# Shaping a minibinder to ribosomal protein uS9

How can a small helical protein grip a surface crowded with charge? The target, bacterial small ribosomal subunit protein uS9, presents strands and helices rich in arginine and lysine, with a few acidic and nonpolar residues among them. A binder must accommodate these groups while competing with water for them.

Target sequence: MAAKETTYVEGIGRRKTASARVRLTPAKETIITVNDKPMTEYFRNLGDQKVLTAVLDTADAGIEHYTITVHVKGSGIAAQADAIRLGIARALVKEKATRRGVLKAAGYLERDQRSVERKKPGLRKARKRPAWSKR

Starting binder, 70 residues in three helices: QDEGLSDAEKREILVEQKTYLLRLMRDLEDSEEGERLIDEAMDRINATLKRYGIVNSDAEFDEAIRRAEQ

Folding the sequences together gives this model.
Amino acid sequence: MAAKETTYVEGIGRRKTASARVRLTPAKETIITVNDKPMTEYFRNLGDQKVLTAVLDTADAGIEHYTITVHVKGSGIAAQADAIRLGIARALVKEKATRRGVLKAAGYLERDQRSVERKKPGLRKARKRPAWSKR
Amino acid sequence: QDEGLSDAEKREILVEQKTYLLRLMRDLEDSEEGERLIDEAMDRINATLKRYGIVNSDAEFDEAIRRAEQ
């Protein structure tokens, strides 16, 4: 149980030469800032944005919200998004260790998330038919 | 636990350690466990900064990222 002294939890992610430091602080609403810019300004590609938000949805869809600040450098934008994904996932596990199973099963704790793909062929993907999830 | 170093010297050493860990993550492109251990080492660096009362600022980590990118 996180007490009042939790100022932030830090997770580090790296993909190729991209390196991300993620700081997670409990908040009333989730706000993601990357290099002092809103996530939606830093990542113009919706696929990259989904990478970051999908981790949060997988770990905790409920009422828990965080201010997430990211400092990332190196490589290209896609690699940076992957590095941030790793950092966010690691910070979420540090904040609540019980998240490790679900985040690991989804592949968010691995640099190569494709290695766990064969584990999720299920009906949950039926919801992915929403046209926007493919853009 | 270096005694006799100033706060600035301690901060520089910890930034260098973070730089090293970031480079190690880059070079160790193979396992979740290796990356987890490196991330946990980063936690110990942050805990040391907090114990010394040294600010764990974005500027220091941005410098570590910049060095690691070199």

All structures and binding outcomes here come from computation, not experiment. Each mutant is compared with the parent, the best design up to that point.

## Acidic side chains and the first loop

Probably, D to S at position 58 leaves the binder holding the target far less tightly. In helix 3, D58 forms salt bridges with target R21 and R23, and packs against and hydrogen-bonds to H71. The mutant has no reliable pose, plausibly because a short, neutral serine cannot satisfy the arginines.

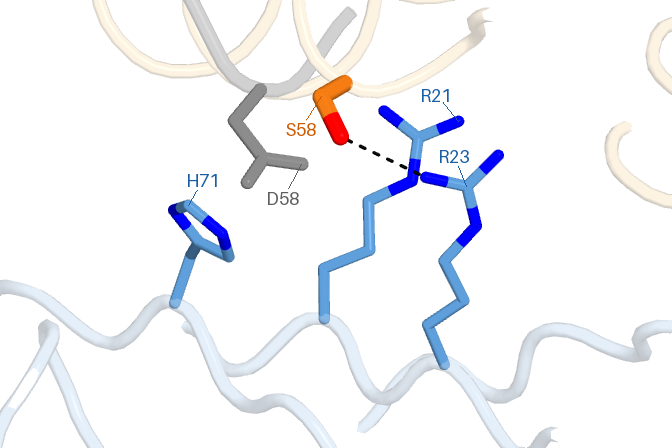
D to S at position 58 near target R21, R23 and H71, with the old side chain gray, the new one orange and target residues blue. In every panel, a dashed line is a polar contact in that particular model; the text counts only contacts that most of the models share.

There is reason to expect that L to N at position 28 makes binding weaker. In the loop after helix 1, L28 makes a backbone hydrogen bond with target R111. The mutant cannot be placed with confidence, and that contact alone does not explain why.

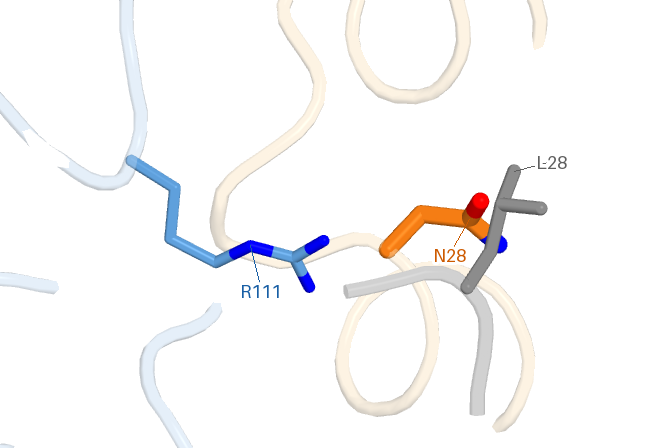
L to N at position 28, overlaid on the parent's pose, with target R111.

D to E at position 43 is predicted to weaken affinity. D43, in helix 2, lies against target K94 and forms a salt bridge with it. Glutamate keeps the charge, yet the pose becomes uncertain, suggesting that reach matters too.

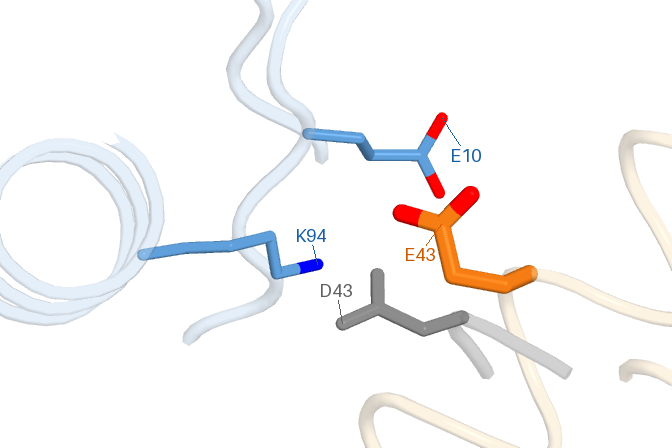
D to E at position 43, with target E10 and K94.

Together, D to A at position 39 and F to V at position 61 are likely very detrimental to binding. D39, in helix 2, hydrogen-bonds to the backbone of target I12, rests on R90 and pairs with K94. F61, in helix 3, covers target I12 and R21. No dependable pose remains, and either the lost charge or the lost ring could be responsible.

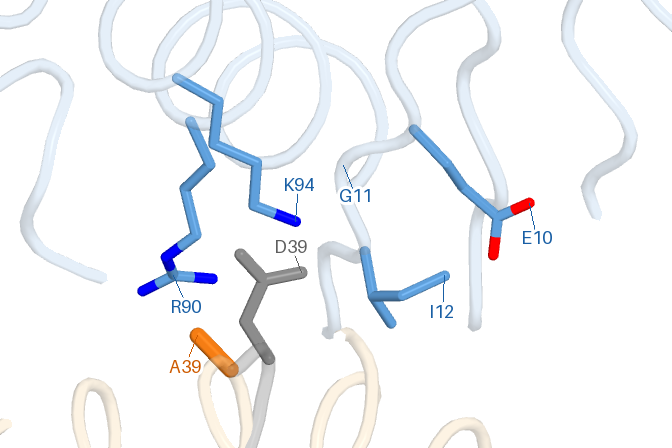
D to A at position 39, overlaid on the parent's pose, with target I12, R90 and K94.

## Helix 1 and the second loop

Between L to I at position 22 and the parent, the predicted advantage goes to the parent. L22, in helix 1, only grazes target I12, R14 and S19, so its contacts say little about the mutant's uncertain pose. Isoleucine branches close to the backbone and may suit the helix less well.

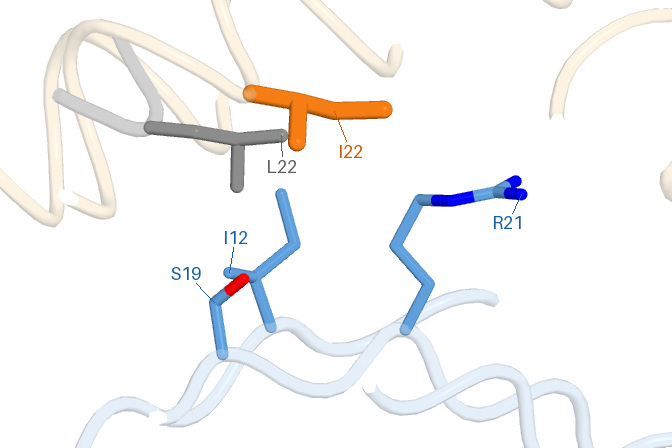
L to I at position 22, with target I12, S19 and R21.

Probably, K to Y at position 18 together with L to N at position 28 leaves the binder holding more tightly. In helix 1, K18 has no lasting target contact, whereas Y18 hydrogen-bonds to target E10. N28 loses the backbone bond to R111, while binder S57 gains one to target R21. Since N28 alone fares worse, tyrosine is the likelier contributor, though it is never tested separately. Both mutations are carried forward.

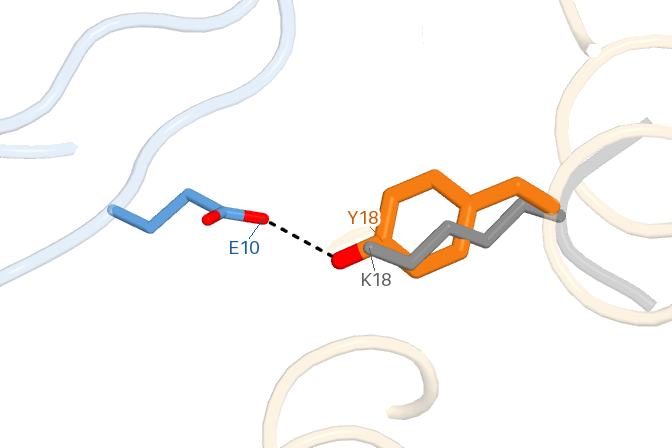
K to Y at position 18, with the old binder overlaid on the new pose beside target E10.

There is reason to expect that N to I at position 56 makes binding much stronger. In this parent, N56, in the loop before helix 3, has a backbone hydrogen bond to target R23; I56 has them to both R21 and R23. Isoleucine may favor an extended backbone suited to the target's strand. The pose also shifts: binder Y18 and L21 settle onto target I12, D39 gains a backbone bond to K94, and R36 leaves the like-charged target R100. Although a few other contacts are lost, this mutant becomes the parent.

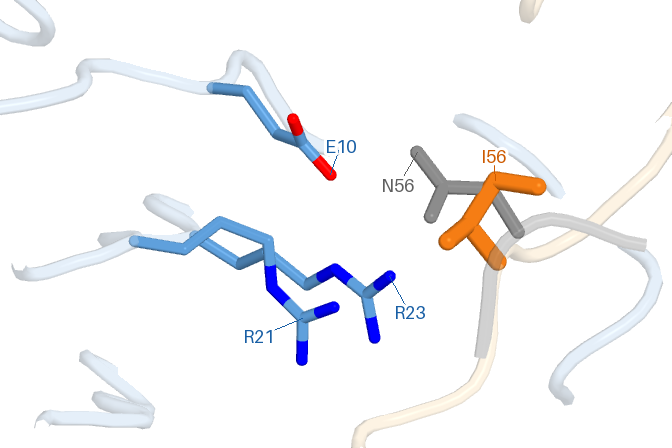
N to I at position 56, with target E10, R21 and R23.

R to P at position 26 is predicted to weaken affinity greatly. Both residues pack against target R14, but proline lacks the amide hydrogen that a helix uses and may distort helix 1. The binder shifts, gaining bonds to R14 but losing the packing of Y18 and L21 on target I12 and the backbone bond from D39 to K94.

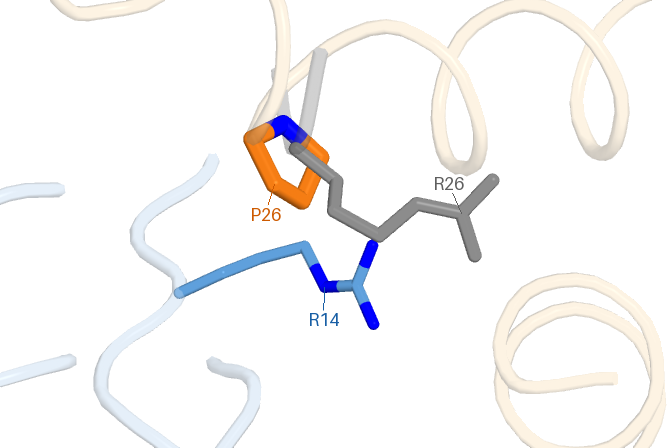
R to P at position 26, with the old binder overlaid on the new pose beside target R14.

Relative to the parent, M to Y at position 25 is likely very detrimental to binding. From helix 1, M25 touches target I12, G13, R14 and R90 and makes a backbone hydrogen bond with R111. Y25 keeps only I12 and R14, and the pose shifts, pulling binder Y18 and L21 off I12. A rigid ring seems unable to follow the contour that flexible methionine fits.

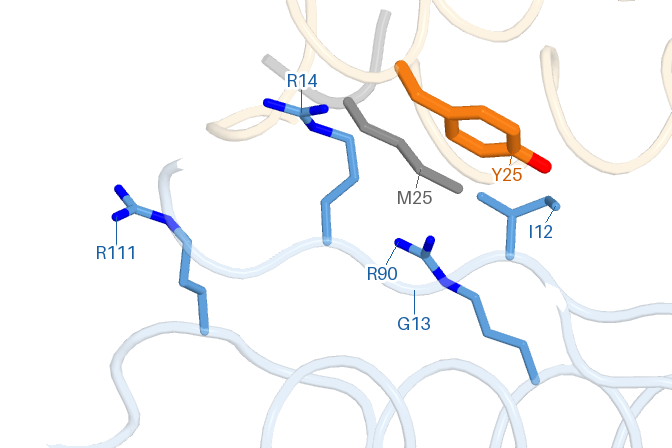
M to Y at position 25, with target I12, G13, R14, R90 and R111.

## Helical faces against the target's strands

Comparing I to K at position 65 with the parent, the predicted advantage lies heavily with the parent. I65, in helix 3, rests on target S19. Lysine leaves no trustworthy pose, perhaps because it brings positive charge near target K73.

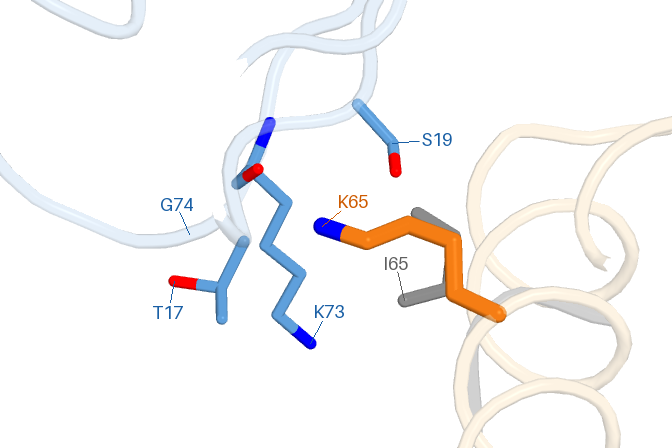
I to K at position 65, overlaid on the parent's pose, with target S19 and K73.

Probably, M to Y at position 42 leaves the binder holding less tightly. M42, in helix 2, packs against target G11, R90 and K94. Tyrosine trades R90 for I12 and hydrogen-bonds to the backbone of E10 and G11. However, binder D39 loses its salt bridge and backbone bond to K94, and N46 its bond to the E10 backbone. The new bonds apparently do not repay these losses.

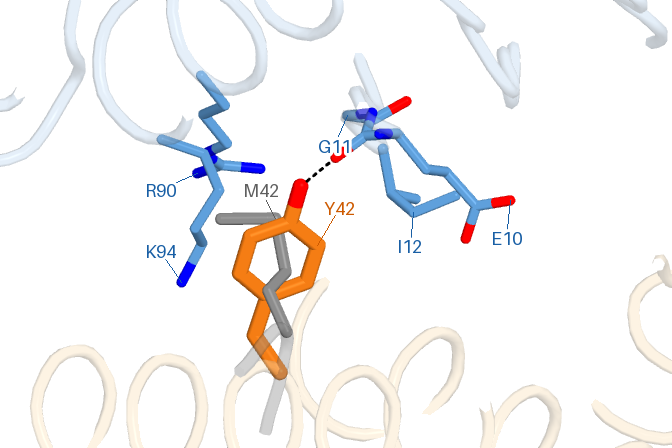
M to Y at position 42, with target E10, G11, I12, R90 and K94.

There is reason to expect that L to A at position 21 makes binding stronger. L21, in helix 1, packs on target I12, while alanine makes no persistent contact. Elsewhere, binder N28 gains a backbone bond to target R111, D30 meets E110 and I38 meets R90, although M42 leaves R90 and S57 loses its bond to R21. The smaller side chain may let the binder seat more comfortably, and it is carried forward.

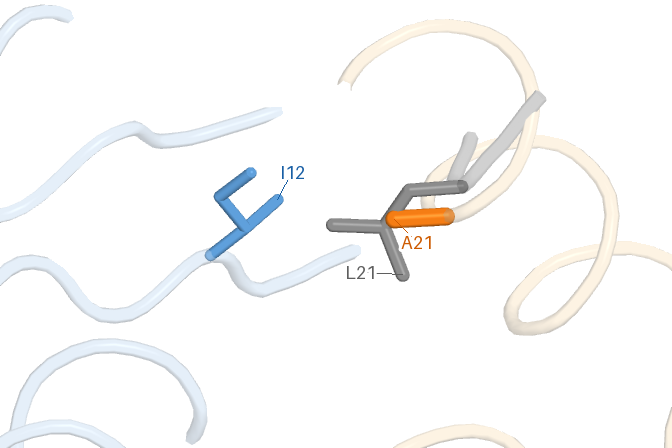
L to A at position 21, with target I12.

## Helix 2 and its neighbors

K to R at position 50 is predicted to leave affinity about as it is. K50, in helix 2, just brushes target T6, and arginine finds no lasting partner, though binder I65 gains contact with target K73. This peripheral position seems indifferent to the exchange, and the parent stays.

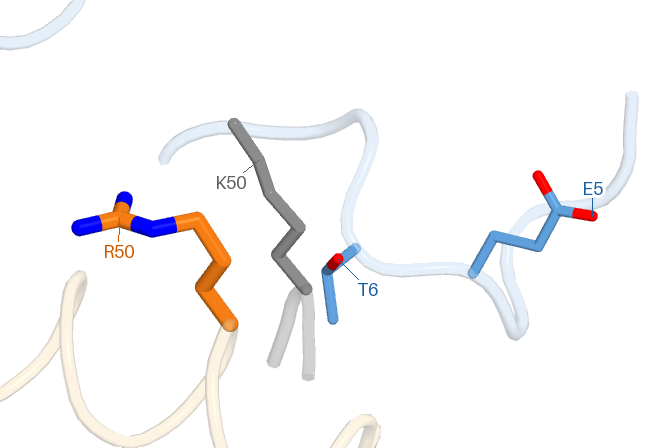
K to R at position 50, with target E5 and T6.

Combining I to E at position 38 with I to D at position 45 is likely very detrimental to binding. Both sit in helix 2. I38 packs on target R90, whereas E38 forms salt bridges with R90 and R111. I45 skims target E10 and I12, and D45 only I12. Meanwhile, binder M25 leaves target G13, and I54 and V55 leave Y8. Charges at these nonpolar positions may disturb helix packing, but the two mutations cannot be judged separately.

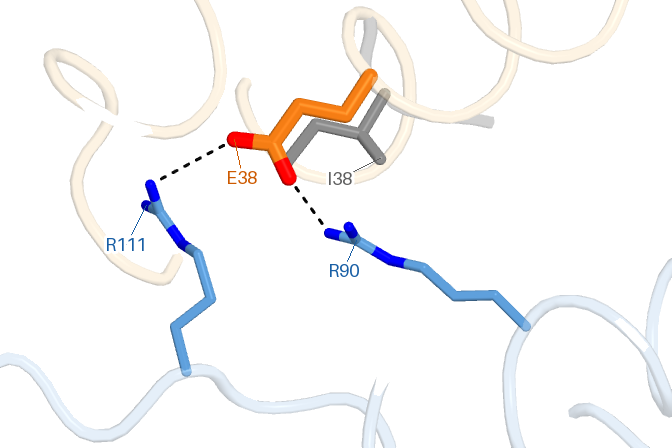
I to E at position 38, with target R90 and R111.

Against the parent, L to H at position 49 plus I to H at position 65 is a predicted tie. In helix 2, packing between L49 and target E10 fades to glancing contact. H65 keeps target S19, adds a hydrogen bond to it and reaches K73; unlike lysine, histidine is mostly uncharged. Binder L22 gains contacts, while I54 loses its backbone bond to target Y8. Gains and losses may cancel, and the parent is retained.

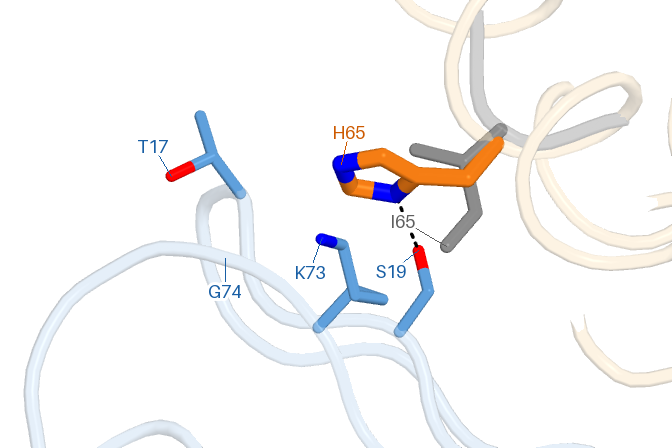
I to H at position 65, with target S19 and K73.

Probably, M to R at position 25 leaves the binder holding far less tightly. The mutant has no credible pose. Arginine would place positive charge where methionine nestles against target R14 and R90, so charge may compound the problem of fit suggested by tyrosine.

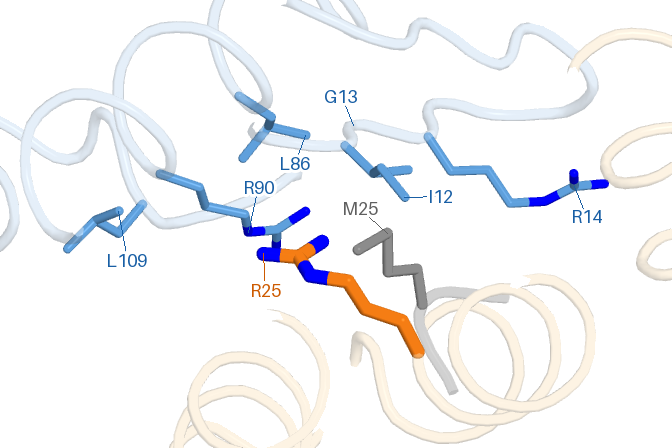
M to R at position 25, overlaid on the parent's pose, with target I12, G13, R14 and R90.

## What this target asks of a binder

The best design carries K to Y at position 18, L to A at position 21, L to N at position 28 and N to I at position 56. Its modelled interface is confident, and its predicted binding is far stronger than the starting binder's.

Final sequence: QDEGLSDAEKREILVEQYTYALRLMRDNEDSEEGERLIDEAMDRINATLKRYGIVISDAEFDEAIRRAEQ

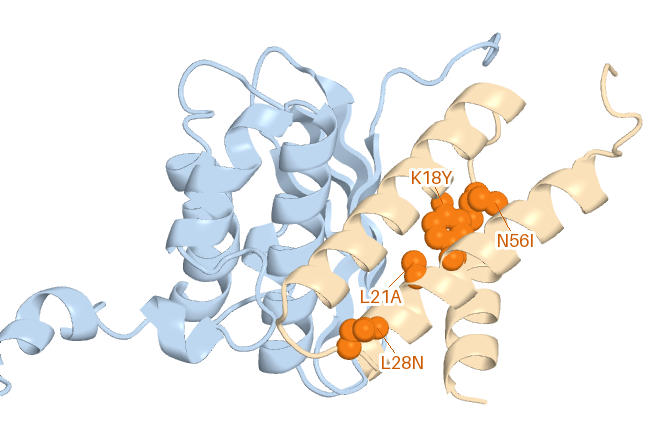
The final complex, with the target pale blue, the binder pale orange and side chains that differ from the start as orange spheres.

The predictions favor nonpolar packing around target I12, supplied by binder Y18, L22, M25, M42 and F61, with Y18 also hydrogen-bonding to target E10. Methionine is preferred over tyrosine at positions 25 and 42, and small alanine over leucine at 21. Around this patch, they favor aspartates facing basic residues: binder D58 at target R21, and D39 and D43 at K94. They also favor isoleucine at position 56, in a loop whose backbone bonds to target Y8 and R23.

The same predictions argue against positive charge at binder positions 25 and 65, proline at 26, and acids at 38 and 45 together. On this surface, a new salt bridge or hydrogen bond appears worthwhile only when the surrounding fit survives.